# Antibody Fv variants against a Pseudomonas glutamine amidotransferase type-2 domain-containing protein

The target is a glutamine amidotransferase type-2 domain-containing protein from Pseudomonas.

Target sequence: MCGITAYIANNPPGGDTMNHYQQLIADEILSVRGQKDYCLQVLSAGGLQSWESKEYSDLVEEYDQKLKGLNERLPAAG

Starting Fv, numbered sequentially along each chain: VH: QVQLVQSGAEVKKPGASVKVSCKAFGYTNIHLFIHWVRQAPGQGLEWVGWILPNTGRTNYAQKFQGRVTMTRDTSISTAYMELSRLRSDDTAVYYCARDSQFGAGMAIWGQGTMVTVSS VL: DIQMTQSPSSVSASVGDRVTIACRASESVSNYVNWYQQRPGKAPQLLIYAASNLQSGVPSRFSGSGSGTDFTLTINSLQPEDFATYYCQQTDSKPLTFGGGTKLEIK

All structures and outcomes here are computed predictions rather than measurements, and real binding may differ.

## Trial 1: VH F102P/VL K94P

With VH F102P/VL K94P, predicted binding is stronger, and the variant becomes the current lead. In CDR-H3, VH F102 lies against target V42, L48 and Y56, whereas proline keeps only V42. In CDR-L3, VL K94 gives up a salt bridge to target E55, and its proline successor meets target W51. VH N54 also gains a hydrogen bond to target Y63. Proline may help by stiffening the loops while offering a compact nonpolar surface, but neither replacement can be credited separately.

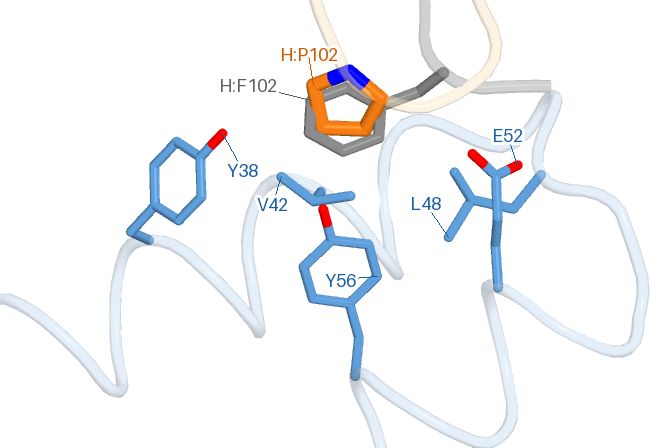
VH F102P beside target V42, L48 and Y56, with the old side chain gray, the new one orange and target residues blue. Dashes in these pictures mark polar contacts in a single prediction; the description keeps to bonds found in a majority of the models.

## Trial 2: VH T55S

VH T55S leaves the ranking essentially unchanged and is not kept. This CDR-H2 threonine only grazes target L59, and serine is similarly peripheral to target E55, L59 and E62. Elsewhere, VH F33 gains contact with target E52, while VH R57 approaches the like-charged target K54. Exchanging small hydroxyl side chains seems to matter little here.

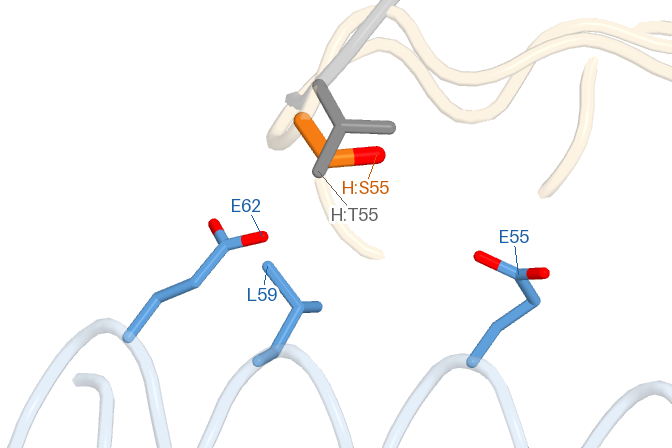
VH T55S with target E55, L59 and E62.

## Trial 3: VH L32G

VH L32G ranks about level with the current lead, which stays in place. The CDR-H1 leucine brushes target Y38 and Y56, whereas glycine makes no consistent contact, and neighboring VH H31 loses its backbone hydrogen bond to target Y56. The leucine side chain appears to contribute little.

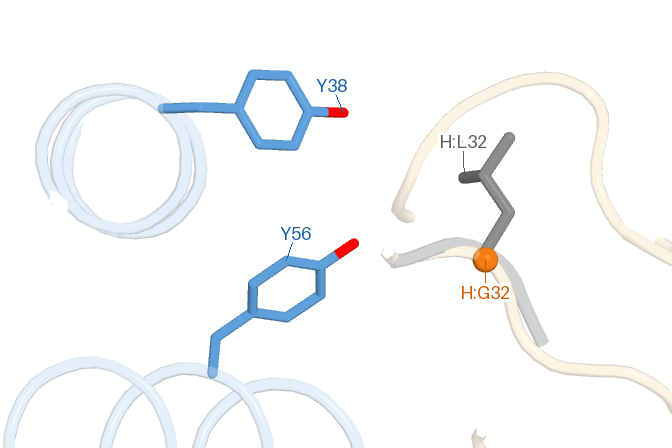
VH L32G with target Y38 and Y56.

## Trial 4: VH F33I/P102L

VH F33I/P102L ranks far lower and is dropped. In the current lead, VH F33 in CDR-H1 rests against target W51, E55 and Y56, and VH P102 against target V42. The variant cannot be placed reliably on the target, so its contacts are unknown. Losing the flat aromatic face, the backbone restraint of proline, or both could be responsible.

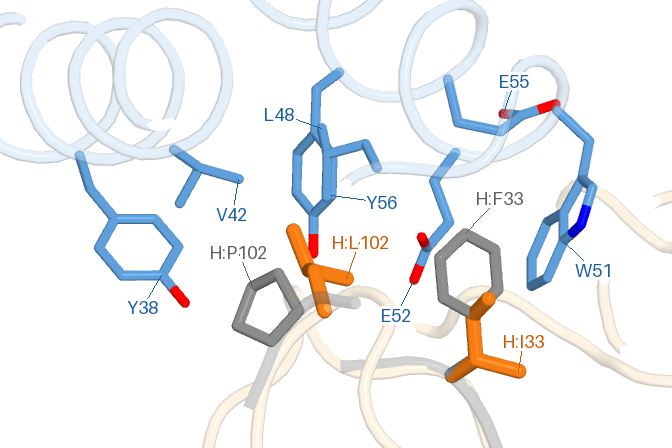
VH F33I/P102L laid onto the earlier design's pose, with target V42, W51, E55 and Y56.

## Trial 5: VH N29F/P102V

For VH N29F/P102V, predicted binding is much weaker, and the current lead stands. VH N29 in CDR-H1 lightly touches target Y38, but phenylalanine finds no lasting partner. At VH 102, proline's close contact with target V42 gives way to valine's glancing approach to target V42 and L48. A looser CDR-H3 fit is plausible, although the CDR-H1 replacement may also contribute.

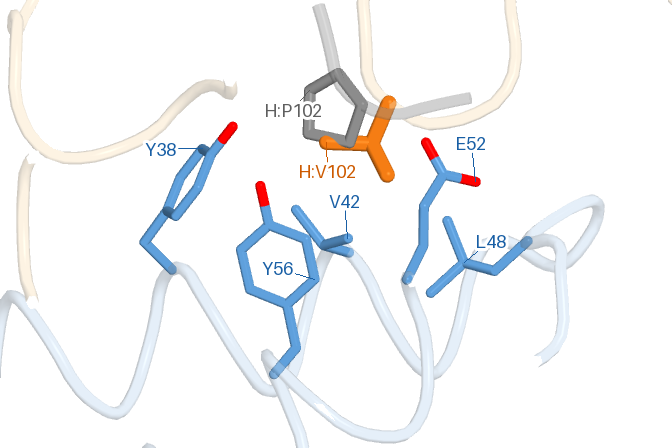
VH P102V with target V42, L48 and Y56.

## Trial 6: VH F33Y

VH F33Y ranks higher and becomes the current lead. The ring stays against target W51 and E55 but loses Y56, and the residue now forms a hydrogen bond to target E55. Meanwhile, VL T91 gains a hydrogen bond between its backbone and that of target W51, VL D92 settles against target S50, and VL P94 loses contact with target W51. Tyrosine probably suits this site because it preserves an aromatic face while offering a hydroxyl to the nearby carboxylate.

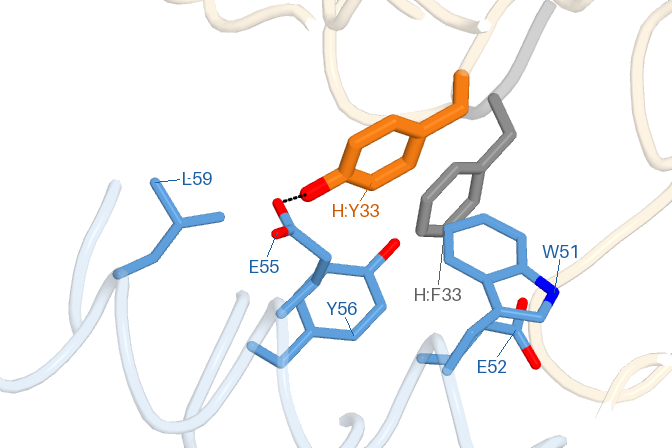
VH F33Y with target W51, E55 and Y56.

## Trial 7: VH Y33F/R57K

VH Y33F/R57K weakens predicted binding and is not carried forward. Phenylalanine at VH 33 regains target Y56 but loses the hydrogen bond to target E55, and the VL contact shifts of trial 6 reverse. In CDR-H2, VH R57 forms salt bridges with target E55 and E62 and lies along target L59, whereas lysine retains only the E55 bridge. Arginine's broad guanidinium group may span the glutamates better, but the reversion at VH 33 could explain the decline by itself.

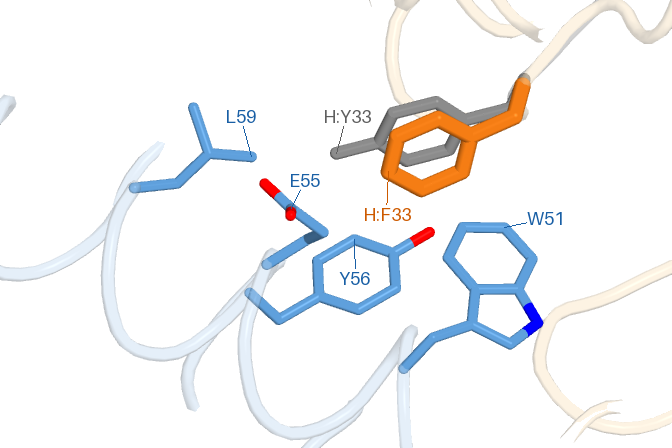
VH Y33F with target W51, E55, Y56 and L59.

## Trial 8: VH R57Y

With VH R57Y, the design ranks far lower, so arginine stays. No dependable binding arrangement emerges for the variant. Neutral tyrosine cannot reproduce the salt bridges to target E55 and E62, and this single replacement suggests that positive charge here helps anchor the Fv on the acidic face of the helix.

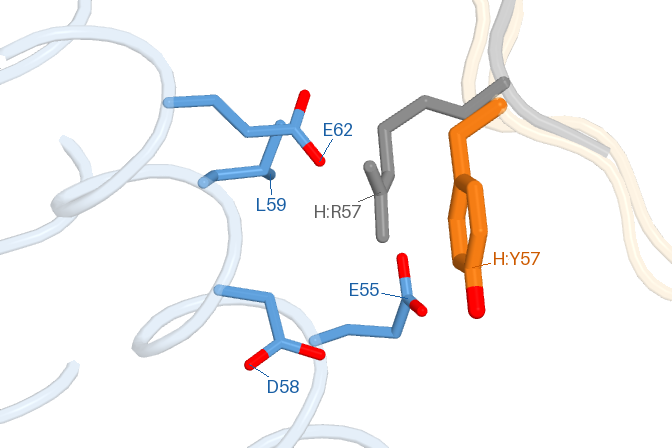
VH R57Y laid onto the earlier design's pose, with target E55, D58, L59 and E62.

## Trial 9: VH T55R

VH T55R gives weaker predicted binding and is set aside. Threonine only skims target L59 and Y63, while arginine presses against target L59 and E62 and forms a salt bridge with the latter. VH N29 gains a hydrogen bond to target Y38, and VH H31 engages target C39 and Y63. Against this, VH Y33 loses its hydrogen bond to target E55, VH H35 parts from target W51, and VH W50 from target E55. A bulky cation near VH R57 may cost more than its salt bridge returns, though the contacts alone do not establish this.

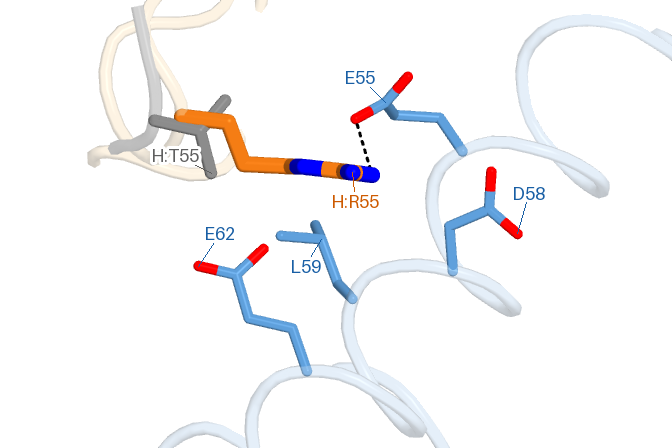
VH T55R with target E55, L59 and E62, the old binder laid onto the new pose.

## Trial 10: VH N54A

VH N54A gives stronger predicted binding and takes over as the current lead. The CDR-H2 asparagine forms hydrogen bonds to target Q35 and Y63, whereas alanine scarcely reaches Y63. VH H31 now bonds to target Y63 and rests against target Y56, and VH N29 bonds to target Y38. The smaller side chain may let CDR-H1 seat more closely. The contacts lost by VH Y33, H35 and W50 in trial 9 disappear here too, so those losses do not explain the opposite outcomes.

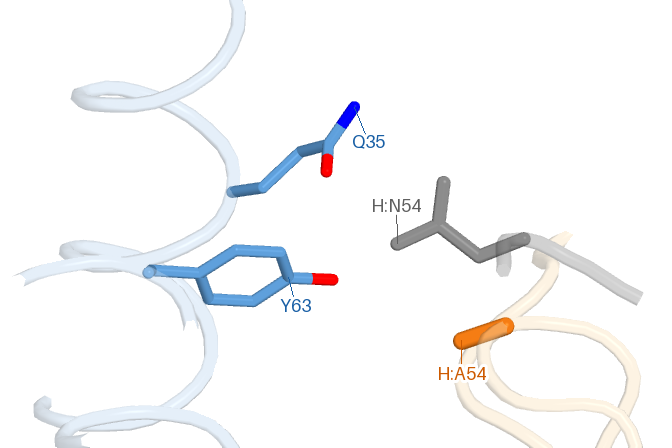
VH N54A with target Q35 and Y63.

## Trial 11: VL D92M/S93T

The CDR-L3 pair VL D92M/S93T ranks lower and is discarded. In the current lead, VL D92 has only marginal contact with target Q49, S50 and W51, while methionine makes a backbone hydrogen bond to W51. At VL 93, serine and threonine both just graze target W51. These contacts do not account for the decline.

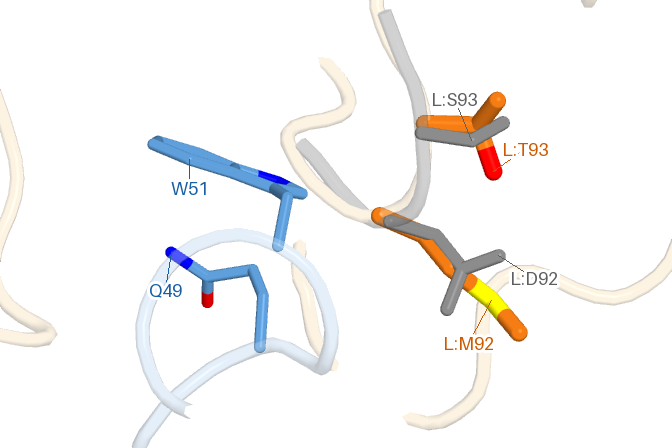
VL D92M/S93T with target Q49 and W51.

## Trial 12: VH T55S

VH T55S, now alongside VH Y33 and A54, leaves predicted binding about the same and is not adopted. Threonine sits against target L59, whereas serine only brushes target E55, L59 and E62. VH A54 picks up the contact with target L59, which may compensate for the missing methyl group.

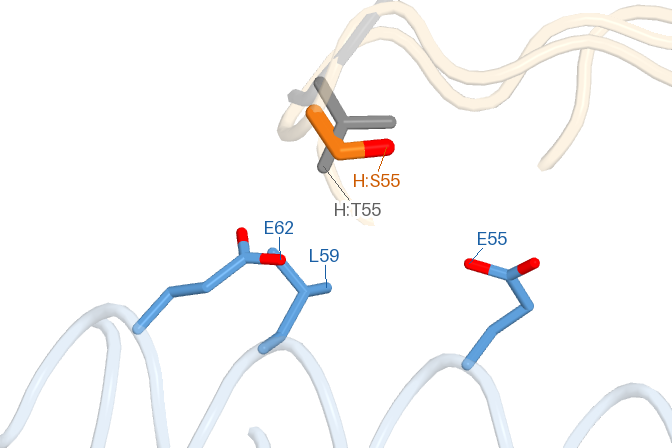
VH T55S beside target E55, L59 and E62.

## Trial 13: VH T55S/VL Y32W

VH T55S/VL Y32W ranks higher, and both replacements enter the current lead. In CDR-L1, VL Y32 contacts target L48 and Q49 and forms a hydrogen bond to the L48 backbone. Tryptophan forfeits that bond but covers target G47 as well. VH S55 bonds to target E55, VH A54 again takes over target L59, and VH H31 no longer rests against target Y56. Because serine alone is neutral in trial 12, the gain points to tryptophan, at least in this pairing. Its larger ring probably covers the target loop more fully.

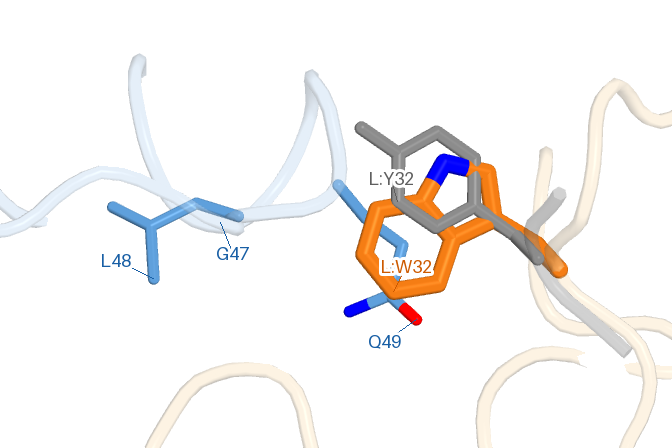
VL Y32W with target G47, L48 and Q49.

## Trial 14: VH N29F/VL L96M

After VH N29F/VL L96M, predicted binding is weaker, and neither replacement is retained. Phenylalanine at VH 29 loses asparagine's hydrogen bond to target Y38 and makes no persistent contact, although VH I30 now meets target Q35. At VL 96 in CDR-L3, both leucine and methionine lie against target W51. The lost bond or methionine's greater flexibility could be the cost, and the trial does not separate them.

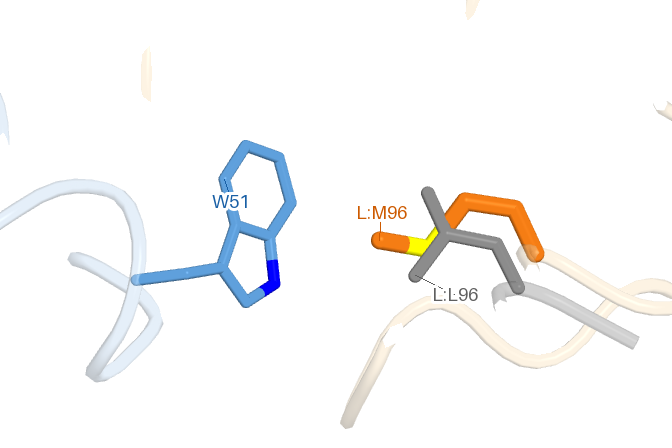
VL L96M with target W51.

## Trial 15: VH W50I/P102W

VH W50I/P102W ranks far lower, leaving the current lead unchanged. Beforehand, VH W50 in CDR-H2 contacts target W51, and VH P102 contacts target V42 and Y56. The variant adopts a different pose: VH I50 meets target Y21, and VH W102 lies among target Q22, I25, A26, I29 and L74, with a backbone hydrogen bond to Q22. Removing a ring beside target W51, adding bulk in CDR-H3, or both may spoil the fit at the original site.

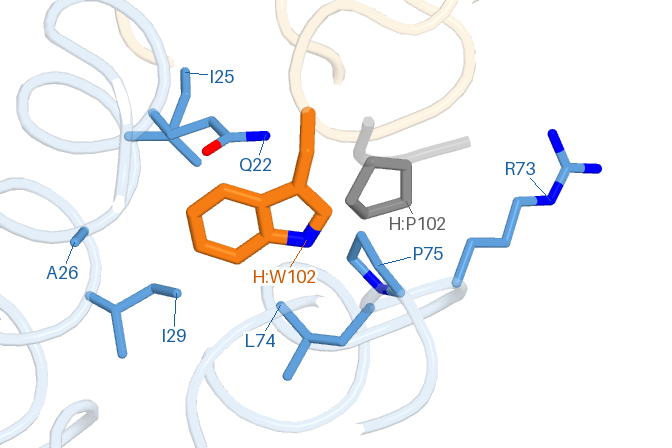
VH P102W with target Q22, I25, A26, I29 and L74, the old binder laid onto the new pose.

## VH F33Y/N54A/T55S/F102P with VL Y32W/K94P

The best design overall comes from trial 13. It ranks far higher than the start, and its interface is predicted with confidence.

Final sequence: VH: QVQLVQSGAEVKKPGASVKVSCKAFGYTNIHLYIHWVRQAPGQGLEWVGWILPASGRTNYAQKFQGRVTMTRDTSISTAYMELSRLRSDDTAVYYCARDSQPGAGMAIWGQGTMVTVSS VL: DIQMTQSPSSVSASVGDRVTIACRASESVSNWVNWYQQRPGKAPQLLIYAASNLQSGVPSRFSGSGSGTDFTLTINSLQPEDFATYYCQQTDSPPLTFGGGTKLEIK

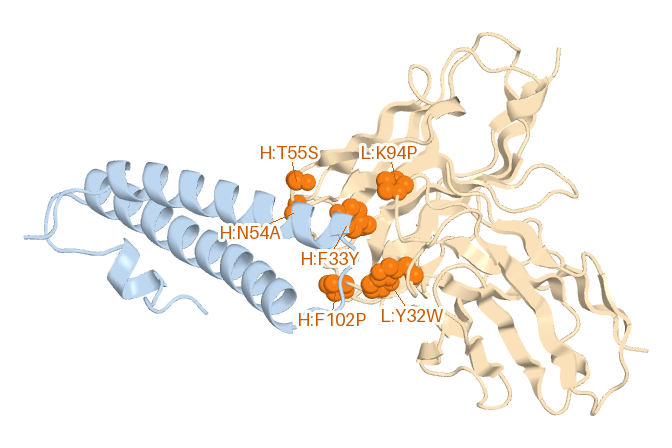
The whole final complex, with the target pale blue, the binder pale orange and side chains that differ from the start as orange spheres.

## What the predictions favor

The predictions favor aromatic and nonpolar side chains around target W51, supplied by VH Y33 and W50 and by VL P94 and L96, with backbone hydrogen bonds involving VL T91 and D92. Tyrosine outranks phenylalanine at VH 33, although its hydrogen bond to target E55 does not persist in the final design. The acidic target pair E55 and E62 is best served by arginine at VH 57, and the target loop from G47 to Q49 by a broad tryptophan ring at VL 32.

Small residues are preferred at VH 54 and 55, while polar VH N29 and H31 bond to target Y38 and Y63, respectively. Compact proline at VH 102 fits against target V42 and Y56. Every variant that removes it ranks far lower, though each also carries another replacement.

The clearest things to avoid are tyrosine at VH 57 and arginine at VH 55. Isoleucine at VH 33 or 50, phenylalanine at VH 29, lysine at VH 57, VL L96M and VL D92M/S93T are suspect only from paired trials. Overall, a new salt bridge or hydrogen bond does not guarantee stronger predicted binding, and a design can rank higher after giving one up.